# Reading the interface between a minibinder and a peroxiredoxin

A phenylalanine in a surface loop, flanked by a leucine and a tyrosine, is the landmark of this site on a thioredoxin-dependent peroxiredoxin from the Bacteroidota/Chlorobiota group. A 65-residue minibinder faces it with two helices joined by a loop.

Target sequence: MNKADDFTLLDQDGKSFTLSENLGKKILLVFYPKDDSLVCTKQLCSYNNNFERFLEKGIQIVGISTDKITSHKSFHSKHNFKFPILSDEEKEVSKKYNALNFLGMSQRKLVLISEDGFIINENSVNPLFYKGTDFILNNLIK

Starting binder: QKISREEFEDMVYALIDAAHESAEKYLEENGISEYDEEVDQAFEEATNAAMYILLQLYLESQAQQ

A model of the two together, with the target as the first chain:
């Protein structure tokens, strides 16, 4: 298993999120292309509607896109997301996690990180669709 | 005629949204409610081809100086 690269990004409220400081529980990094897109909205709202199922499994959801913090604040508030979304404007974290497509743009990618900071699973997803909560809980957590 | 990087990326996002709606319509019209790897791969390949065409248009616009 590969150790997850550490990083620090700002969430929708301008607060720092550092991966190494949030270990102790499983962390699902949800790389998504763009705030307010049809597929991204469906994906993140679906996870938000199933938030308690993730909590029950000890999984913290963390969204990541290359949008600005101001876009994230609006998107987060509009849908009352119960998890943070992080701004990777410089694409540094997305590149480290191989979450850029052949155009150099954010792709849809799931990365599950163990409680002690190792990548358990990862799944790059067709940009037209997303993997639902059942898929994640049945296929990625083990 | 020069396409900015931002305009190019907006065109890609619009393509993805439009392709998503077309894919959902196709699946509904054909009664496909269950995940199908071959259908998923076909949509991905078609979308990647369209994105590659957009990339070529973008690159050609950069070369016009």
């Amino acid at each position: 298993m590969n150790k997850a690269d550490d990083f620090t990004l700002l969430d929708q409220d301008g607060k720092s999120f550092t991966l190494s400081e949030n270990l102790g529980k499983k962390i699902l990094l949800v790389f998504y292309p763009k705030d307010d897109s049809l597929v991204c909205t469906k994906q993140l709202c679906s996870y938000n509607n199933n938030f308690e199922r993730f909590l029950e499994k000890g999984i913290q959801i963390v969204g990541i896109s290359t949008d600005k913090i101001t876009s994230h604040k609006s998107f987060h508030s509009k849908h009352n997301f119960k998890f943070p979304i992080l701004s990777d404007e410089e694409k540094e974290v997305s590149k480290k996690y191989n979450a850029l497509n052949f155009l150099g743009m954010s792709q849809r990618k799931l990365v599950l990180i163990s409680e002690d900071g190792f990548i358990i699973n990862e799944n790059s997803v067709n940009p037209l669709f997303y993997k639902g909560t059942d898929f994640i809980l049945n296929n990625l957590i083990k | 005629q020069k396409i900015s990087r931002e305009e190019f990326e907006d065109m890609v996002y619009a393509l993805i949204d439009a392709a998503h709606e077309s894919a959902e319509k196709y699946l509904e019209e054909n009664g496909i409610s269950e995940y199908d790897e071959e259908v998923d791969q076909a949509f991905e390949e078609a979308t990647n081809a369209a994105m590659y065409i957009l990339l070529q248009l973008y690159l050609e616009s950069q070369a016009q100086q």

Every structure and every effect on binding described here is computed rather than measured. Each step makes one or more replacements in the baseline, the best binder so far, and is compared with it.

## Along both helices and the connecting loop

Step 1. Does Tyr13→Ile, in the binder's first helix, do anything to binding at all?

Prediction: Yes, it strengthens modelled binding, and Ile13 enters the baseline. The tyrosine lies against the target's Pro33, Lys34 and Met105, and isoleucine keeps Lys34 and Met105. Nearby, binder Asp17 gains contact with target Ser37, and binder His20 with target Lys42. A compact hydrophobic side chain may let this helix settle more closely.

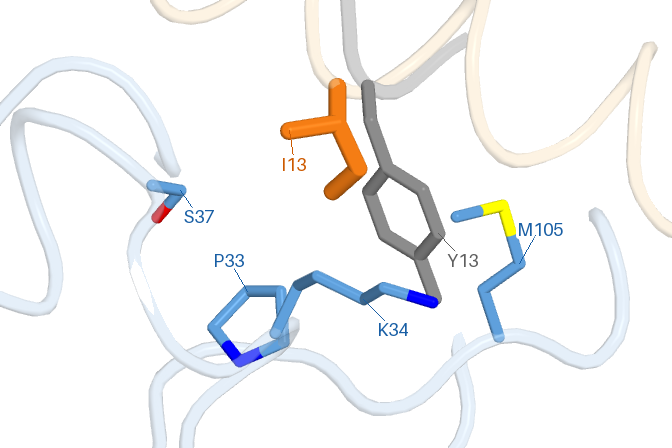
Tyr13→Ile, with the old side chain in gray, the new one in orange, and target Pro33, Lys34, Ser37 and Met105 in blue. Each close-up shows one of several predicted models, with close polar atoms joined by dashes; the text follows the consensus of the predictions, so the two can differ.

Step 2. Is Asp40→Asn, in the second helix, a neutral change as far as binding goes?

Prediction: Yes, it is expected to be neutral, and Asp40 stays. Either residue hydrogen-bonds to target Asn126 through both side chain and backbone, which suggests that the negative charge is dispensable.

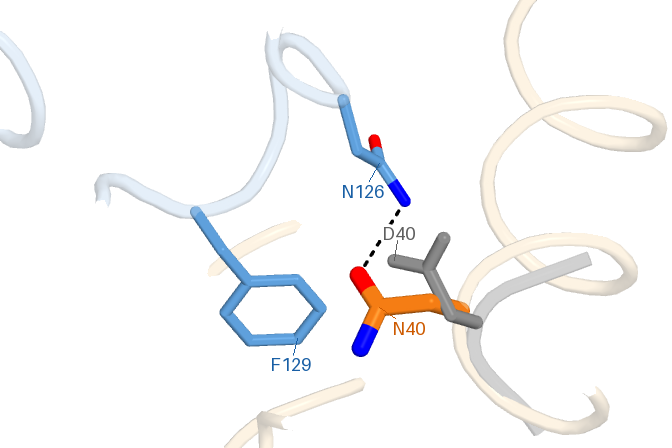
Asp40→Asn beside target Asn126 and Phe129.

Step 3. How does Glu34→Asn/Glu44→Trp compare with the baseline?

Prediction: It probably outperforms the baseline, and both replacements are carried forward. In the binder's loop, Glu34 only grazes target Phe129 and Tyr130, whereas Asn34 rests on Phe129. On the second helix, Glu44 meets just target Asn126, while tryptophan spreads across Ser124, Val125, Asn126 and Pro127. Binder His20 loses its packing against target Lys42. The broad indole ring plausibly buries more surface, but neither replacement can be credited alone.

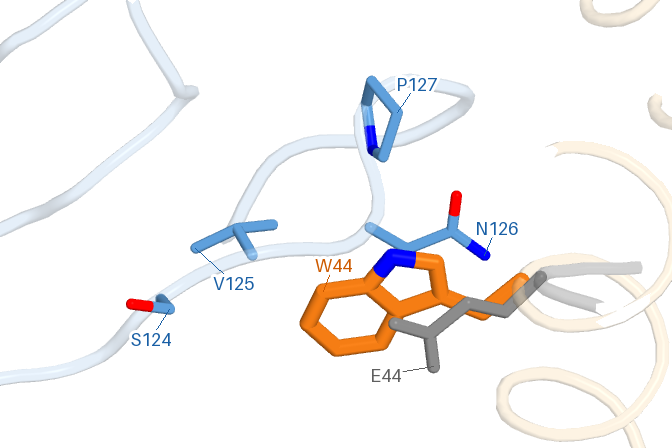
Glu44→Trp with target Ser124, Val125, Asn126 and Pro127.

## Around target Leu128 and Phe129

Step 4. Is the Asn34→Pro/Phe43→Leu variant predicted to bind the target more strongly?

Prediction: No, it appears comparable, and neither replacement is kept. Proline in the loop still touches target Phe129, and leucine on the second helix still touches target Leu128 and Phe129. Binder Asp40 loses its hydrogen bonds to target Asn126. In possible compensation, binder His20 and Glu24 reach Phe129, and binder Tyr35 hydrogen-bonds to the backbone of target Tyr130.

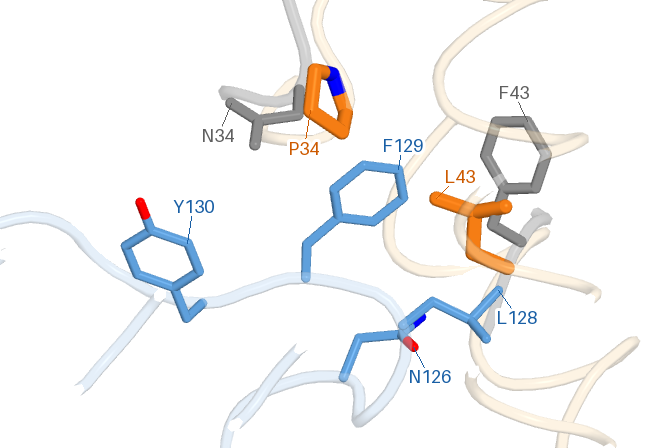
Asn34→Pro/Phe43→Leu with target Asn126, Leu128, Phe129 and Tyr130.

Step 5. True or false: relative to the baseline, would Thr47→Ala favor binding?

Prediction: False; computed binding is essentially unaffected, so Thr47 remains. From this second-helix position alanine still reaches target Leu128, although binder Phe43 loses touch with that leucine. The threonine hydroxyl seems to contribute little.

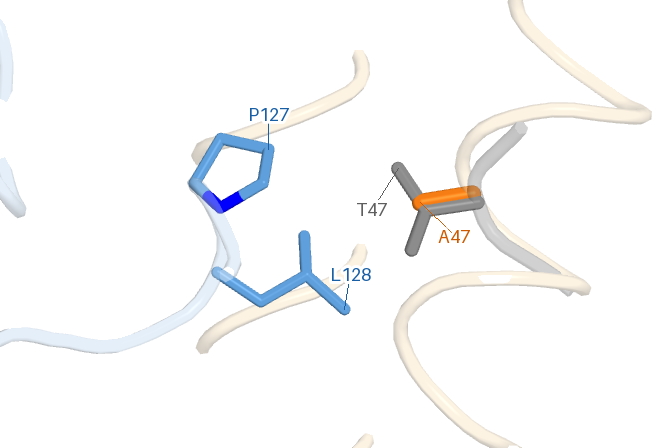
Thr47→Ala next to target Pro127 and Leu128.

## The patch at target Leu103

Step 6. Does Phe8→Tyr, in the first helix, have any effect on binding?

Prediction: Yes, it weakens predicted binding, and Phe8 is retained. Both rings lie against target Leu103, so the contacts do not explain the difference. One possibility is that the added hydroxyl is costly to draw out of water beside a hydrophobic side chain.

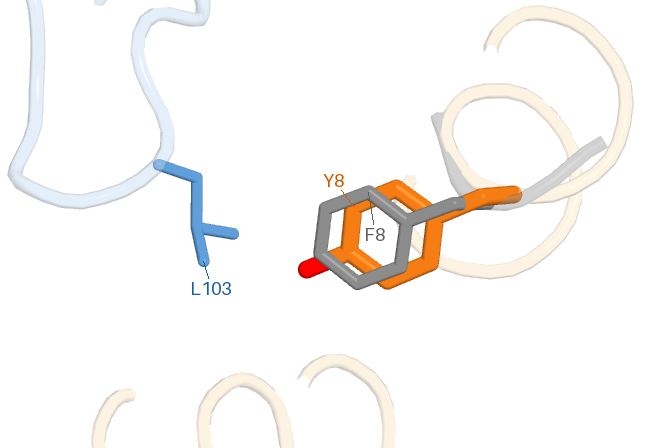
Phe8→Tyr beside target Leu103.

Step 7. Is Arg5→Phe, near the start of the same helix, neutral for binding?

Prediction: No, it is modelled as detrimental and is set aside. Arginine sits near the like charge of target Lys91, but it also hydrogen-bonds to the backbone of target Leu103. Phenylalanine cannot make that bond and only brushes the leucine. Farther away, binder Phe43 leaves target Leu128 and Phe129, and binder Asp40 loses its backbone bond to target Asn126, while Asp40 and binder His20 gain other contacts. Arginine's hydrogen bond may be worth more than the repulsion costs.

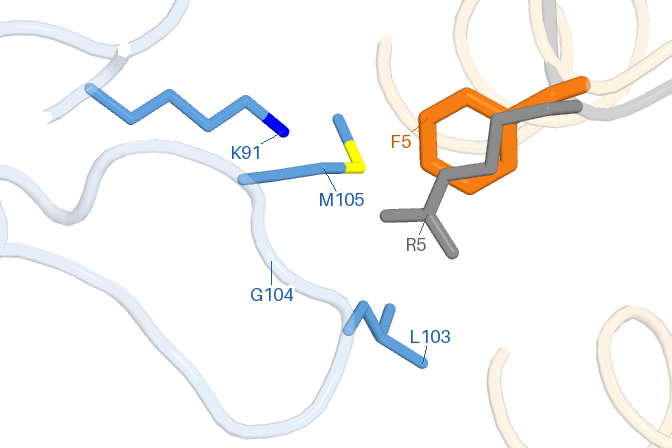
Arg5→Phe with target Lys91, Leu103, Gly104 and Met105.

## The helix faces toward target Lys34 and Ser124 to Phe129

Step 8. How does Ala23→Ser, in the first helix, affect the binder compared with the baseline?

Prediction: It probably matches the baseline, which keeps Ala23. Serine is nearly as small as alanine and preserves the contact with target Phe129. A distant salt bridge between binder Glu9 and target Lys91 disappears without evident cost.

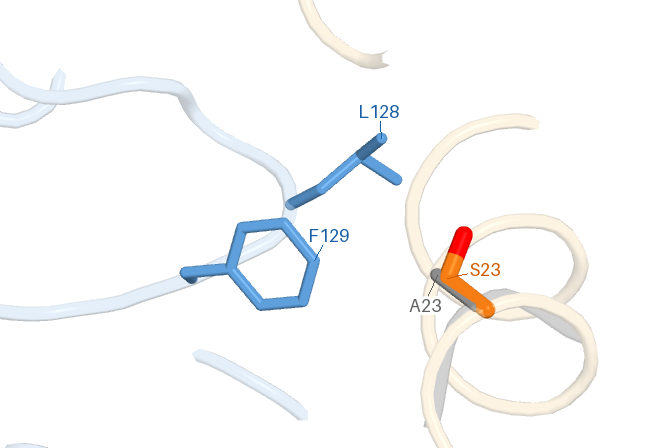
Ala23→Ser near target Leu128 and Phe129.

Step 9. Is the Ile13→Glu/Trp44→Tyr variant predicted to bind more strongly?

Prediction: No, it is expected to bind far more weakly, and the baseline stands. Glutamate still touches target Lys34 and Met105, but puts a charge where a hydrophobic group was. Tyrosine keeps target Asn126 and Pro127 while giving up Ser124 and Val125, and binder Asp17 loses target Ser37. A partly buried carboxylate and a smaller ring could each hurt, and their shares cannot be separated.

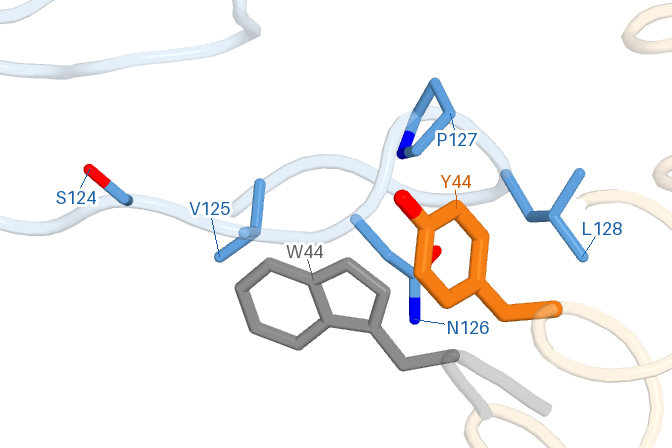
Trp44→Tyr along the target stretch from Ser124 to Leu128.

## The binder's loop

Step 10. True or false: would Ile32→Leu favor binding relative to the baseline?

Prediction: True; computed binding improves, and Leu32 joins the baseline. Neither side chain makes lasting contact with the target, so the effect appears indirect. Binder Tyr35 now lies against target Lys131 and hydrogen-bonds to the backbone of target Gly132, and binder His20 regains its packing with target Lys42. Moving the side chain's branch point away from the backbone may let the loop present Tyr35 better.

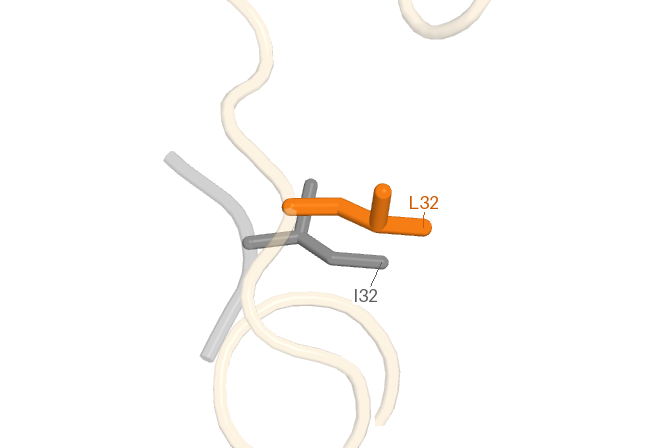
Ile32→Leu, with no target residue near enough to be drawn.

Step 11. Does Asn34→Asp change binding at all?

Prediction: Not really; it is modelled as neutral, and Asn34 stays. The two side chains have almost the same shape and both rest on target Phe129, so the added charge seems to matter little here.

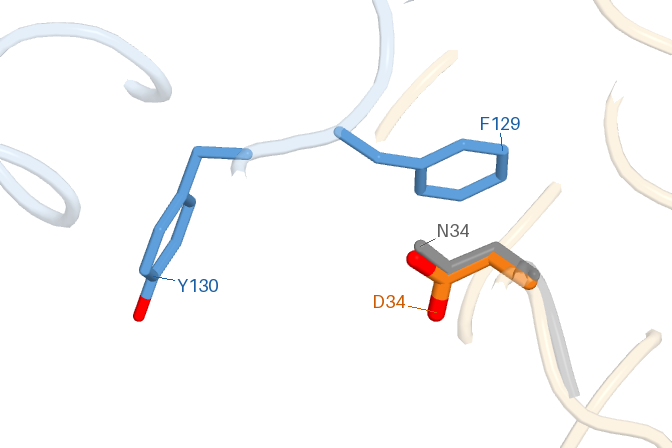
Asn34→Asp beside target Phe129 and Tyr130.

## The second helix and target Asn126

Step 12. Is Phe43→Leu on its own a neutral change for binding?

Prediction: Yes, it is predicted to be neutral, and the baseline keeps Phe43. Leucine holds on to target Phe129 but no longer reaches Leu128, and binder His20 stops packing against target Lys42. A smaller hydrophobic residue apparently serves about as well as the aromatic ring.

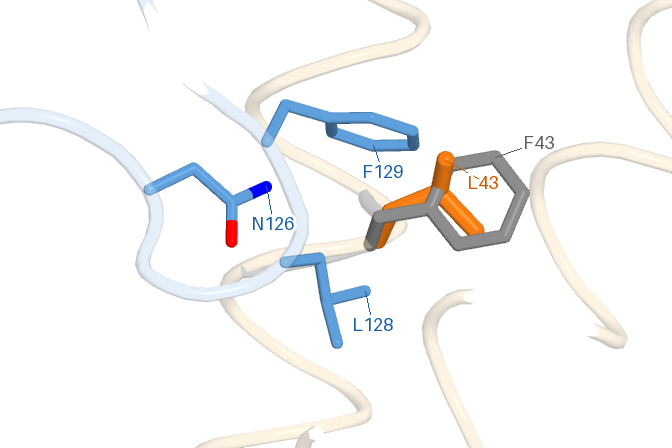
Phe43→Leu with target Asn126, Leu128 and Phe129.

Step 13. How does Phe43→Leu/Leu55→Lys fare against the baseline?

Prediction: It probably performs about the same, and neither replacement is adopted. Binder Leu43 again keeps target Phe129 and loses Leu128. Farther along the helix, Lys55 touches target Phe102 and Leu103 as the leucine does. The hydrocarbon stem of lysine may supply that contact while its charged tip stays in water.

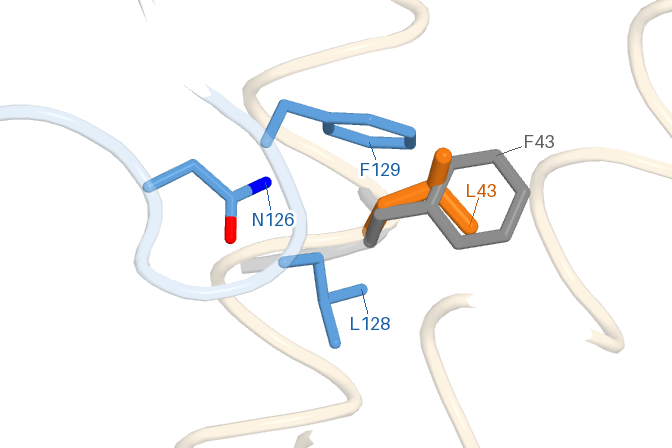
The Phe43→Leu replacement of this pair, near target Asn126, Leu128 and Phe129.

Step 14. With Leu32, Asn34 and Trp44 now in the binder, is Asp40→Asn predicted to strengthen binding?

Prediction: No, it again appears comparable, so Asp40 remains. Asparagine preserves the hydrogen bonds and close contact with target Asn126, although binder Tyr35 slips away from target Lys131. Size and hydrogen bonding seem to count for more than charge at this position.

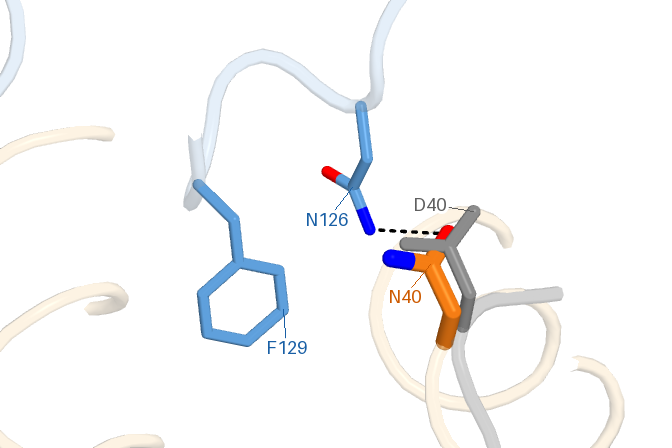
Asp40→Asn with target Asn126 and Phe129.

Step 15. True or false: relative to the baseline, would Asp40→Trp/Asn48→Gln favor binding?

Prediction: False; it is expected to disfavor binding and is dropped. Tryptophan trades the hydrogen bonds to target Asn126 for contact with Leu128 and Phe129. Binder Asn48 only skims target Phe102, and glutamine finds no steady partner. Binder Ala23, Leu27 and Asn34 all lose target Phe129, although binder Tyr35 reaches it, binder Trp44 meets Leu128, and binder Asp10 forms a salt bridge with target Lys34. The bulky ring may push the binder into a different seating, but its effect is not isolated.

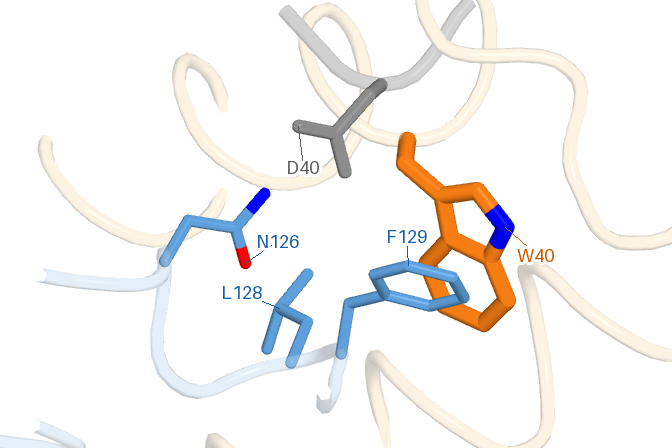
Asp40→Trp with target Asn126, Leu128 and Phe129, the old binder superimposed on the new pose.

## The first helix, from target Phe129 to Leu103

Step 16. Does Ala23→Leu do anything to binding?

Prediction: Yes, it weakens computed binding, and Ala23 stays. Leucine touches target Leu128 as well as Phe129, but the second helix changes partners. Binder Asp40 loses its hydrogen bonds to target Asn126, which bonds instead to binder Thr47 and the backbone of Phe43. Thr47 also meets target Pro127, and Phe43 leaves Leu128. Since serine is tolerated at position 23, the likely problem is bulk.

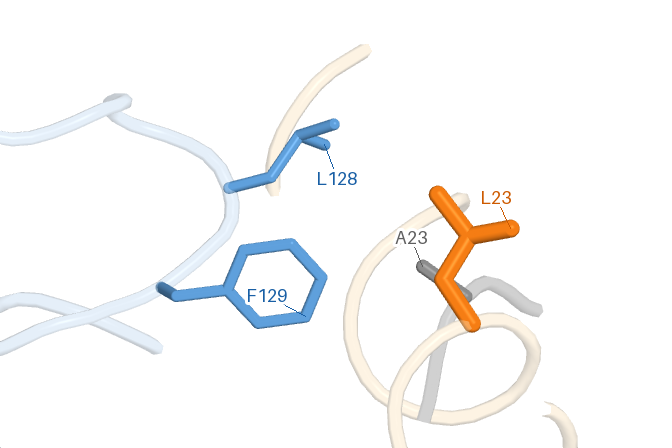
Ala23→Leu beside target Leu128 and Phe129.

Step 17. Is Phe8→Tyr/Ile13→Ala neutral as far as binding goes?

Prediction: No, it is predicted to be severely detrimental, and neither replacement is kept. Tyrosine still lies on target Leu103, but alanine loses target Met105 and scarcely reaches Lys34. Binder Asp40 gives up its bonds to target Asn126, which bonds instead to the backbone of binder Phe43, and binder Thr47 leaves target Leu128. New salt bridges from binder Asp10 and Glu21 to target Lys34 and Lys42, respectively, do not rescue the design. Phe8→Tyr alone does less harm on an earlier baseline, which suggests that shrinking residue 13 adds to the loss.

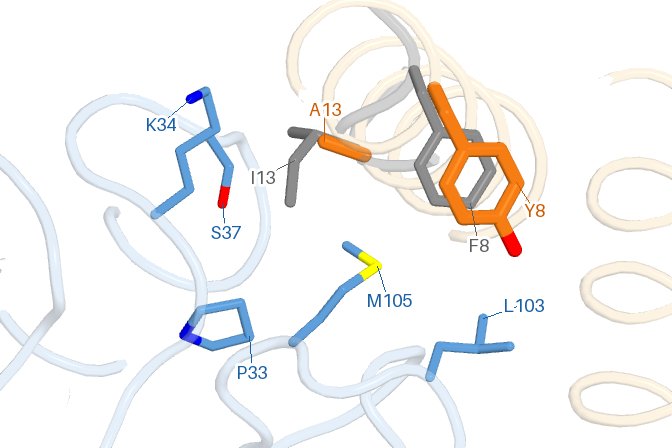
Phe8→Tyr/Ile13→Ala with target Pro33, Lys34, Ser37, Leu103 and Met105.

## The whole interface

The best design overall carries Tyr13→Ile/Ile32→Leu/Glu34→Asn/Glu44→Trp. It is predicted to bind far better than the starting binder, and its interface is modelled with confidence.

Final binder: QKISREEFEDMVIALIDAAHESAEKYLEENGLSNYDEEVDQAFWEATNAAMYILLQLYLESQAQQ

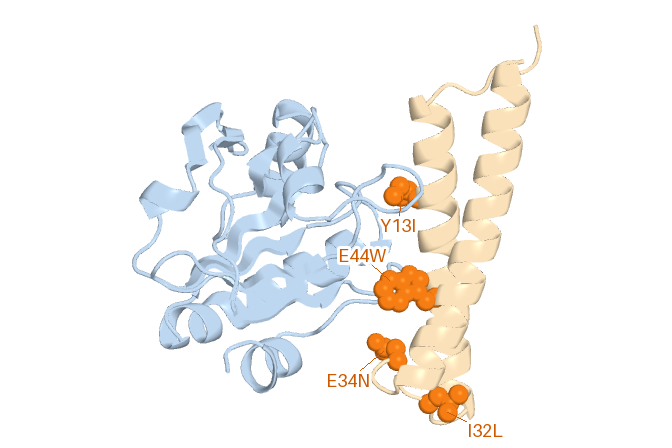
The final complex, with the target in pale blue, the binder in pale orange, and the side chains that differ from the start as orange spheres.

The predictions favor a binder that surrounds target Leu128 and Phe129 with mostly hydrophobic side chains, here Ile16, Ala19, Ala23, Leu27, Phe43 and Thr47. Binder position 23 does best when small, 43 accepts phenylalanine or leucine, and 47 threonine or alanine. Alongside them, the favored arrangement has aspartate or asparagine at 40 to hydrogen-bond with target Asn126, and tryptophan at 44 across target Ser124 to Pro127, although its gain is seen only together with binder Asn34. In the binder's loop, leucine is preferred to isoleucine at 32, perhaps because it helps Tyr35 reach target Lys131 and Gly132.

At target Leu103, Met105 and Lys34, the predictions favor a hydrogen-bonding arginine at binder position 5, phenylalanine at 8 and a medium-sized hydrophobic residue at 13. Binder Asp17 and His20 add hydrogen bonds to the target backbone, though no step varies them. On the same computed evidence, the things to avoid are phenylalanine at 5, a ring hydroxyl at 8 and bulk at 23. Paired replacements also argue, less directly, against glutamate or alanine at 13, a smaller ring at 44 and a large aromatic residue at 40.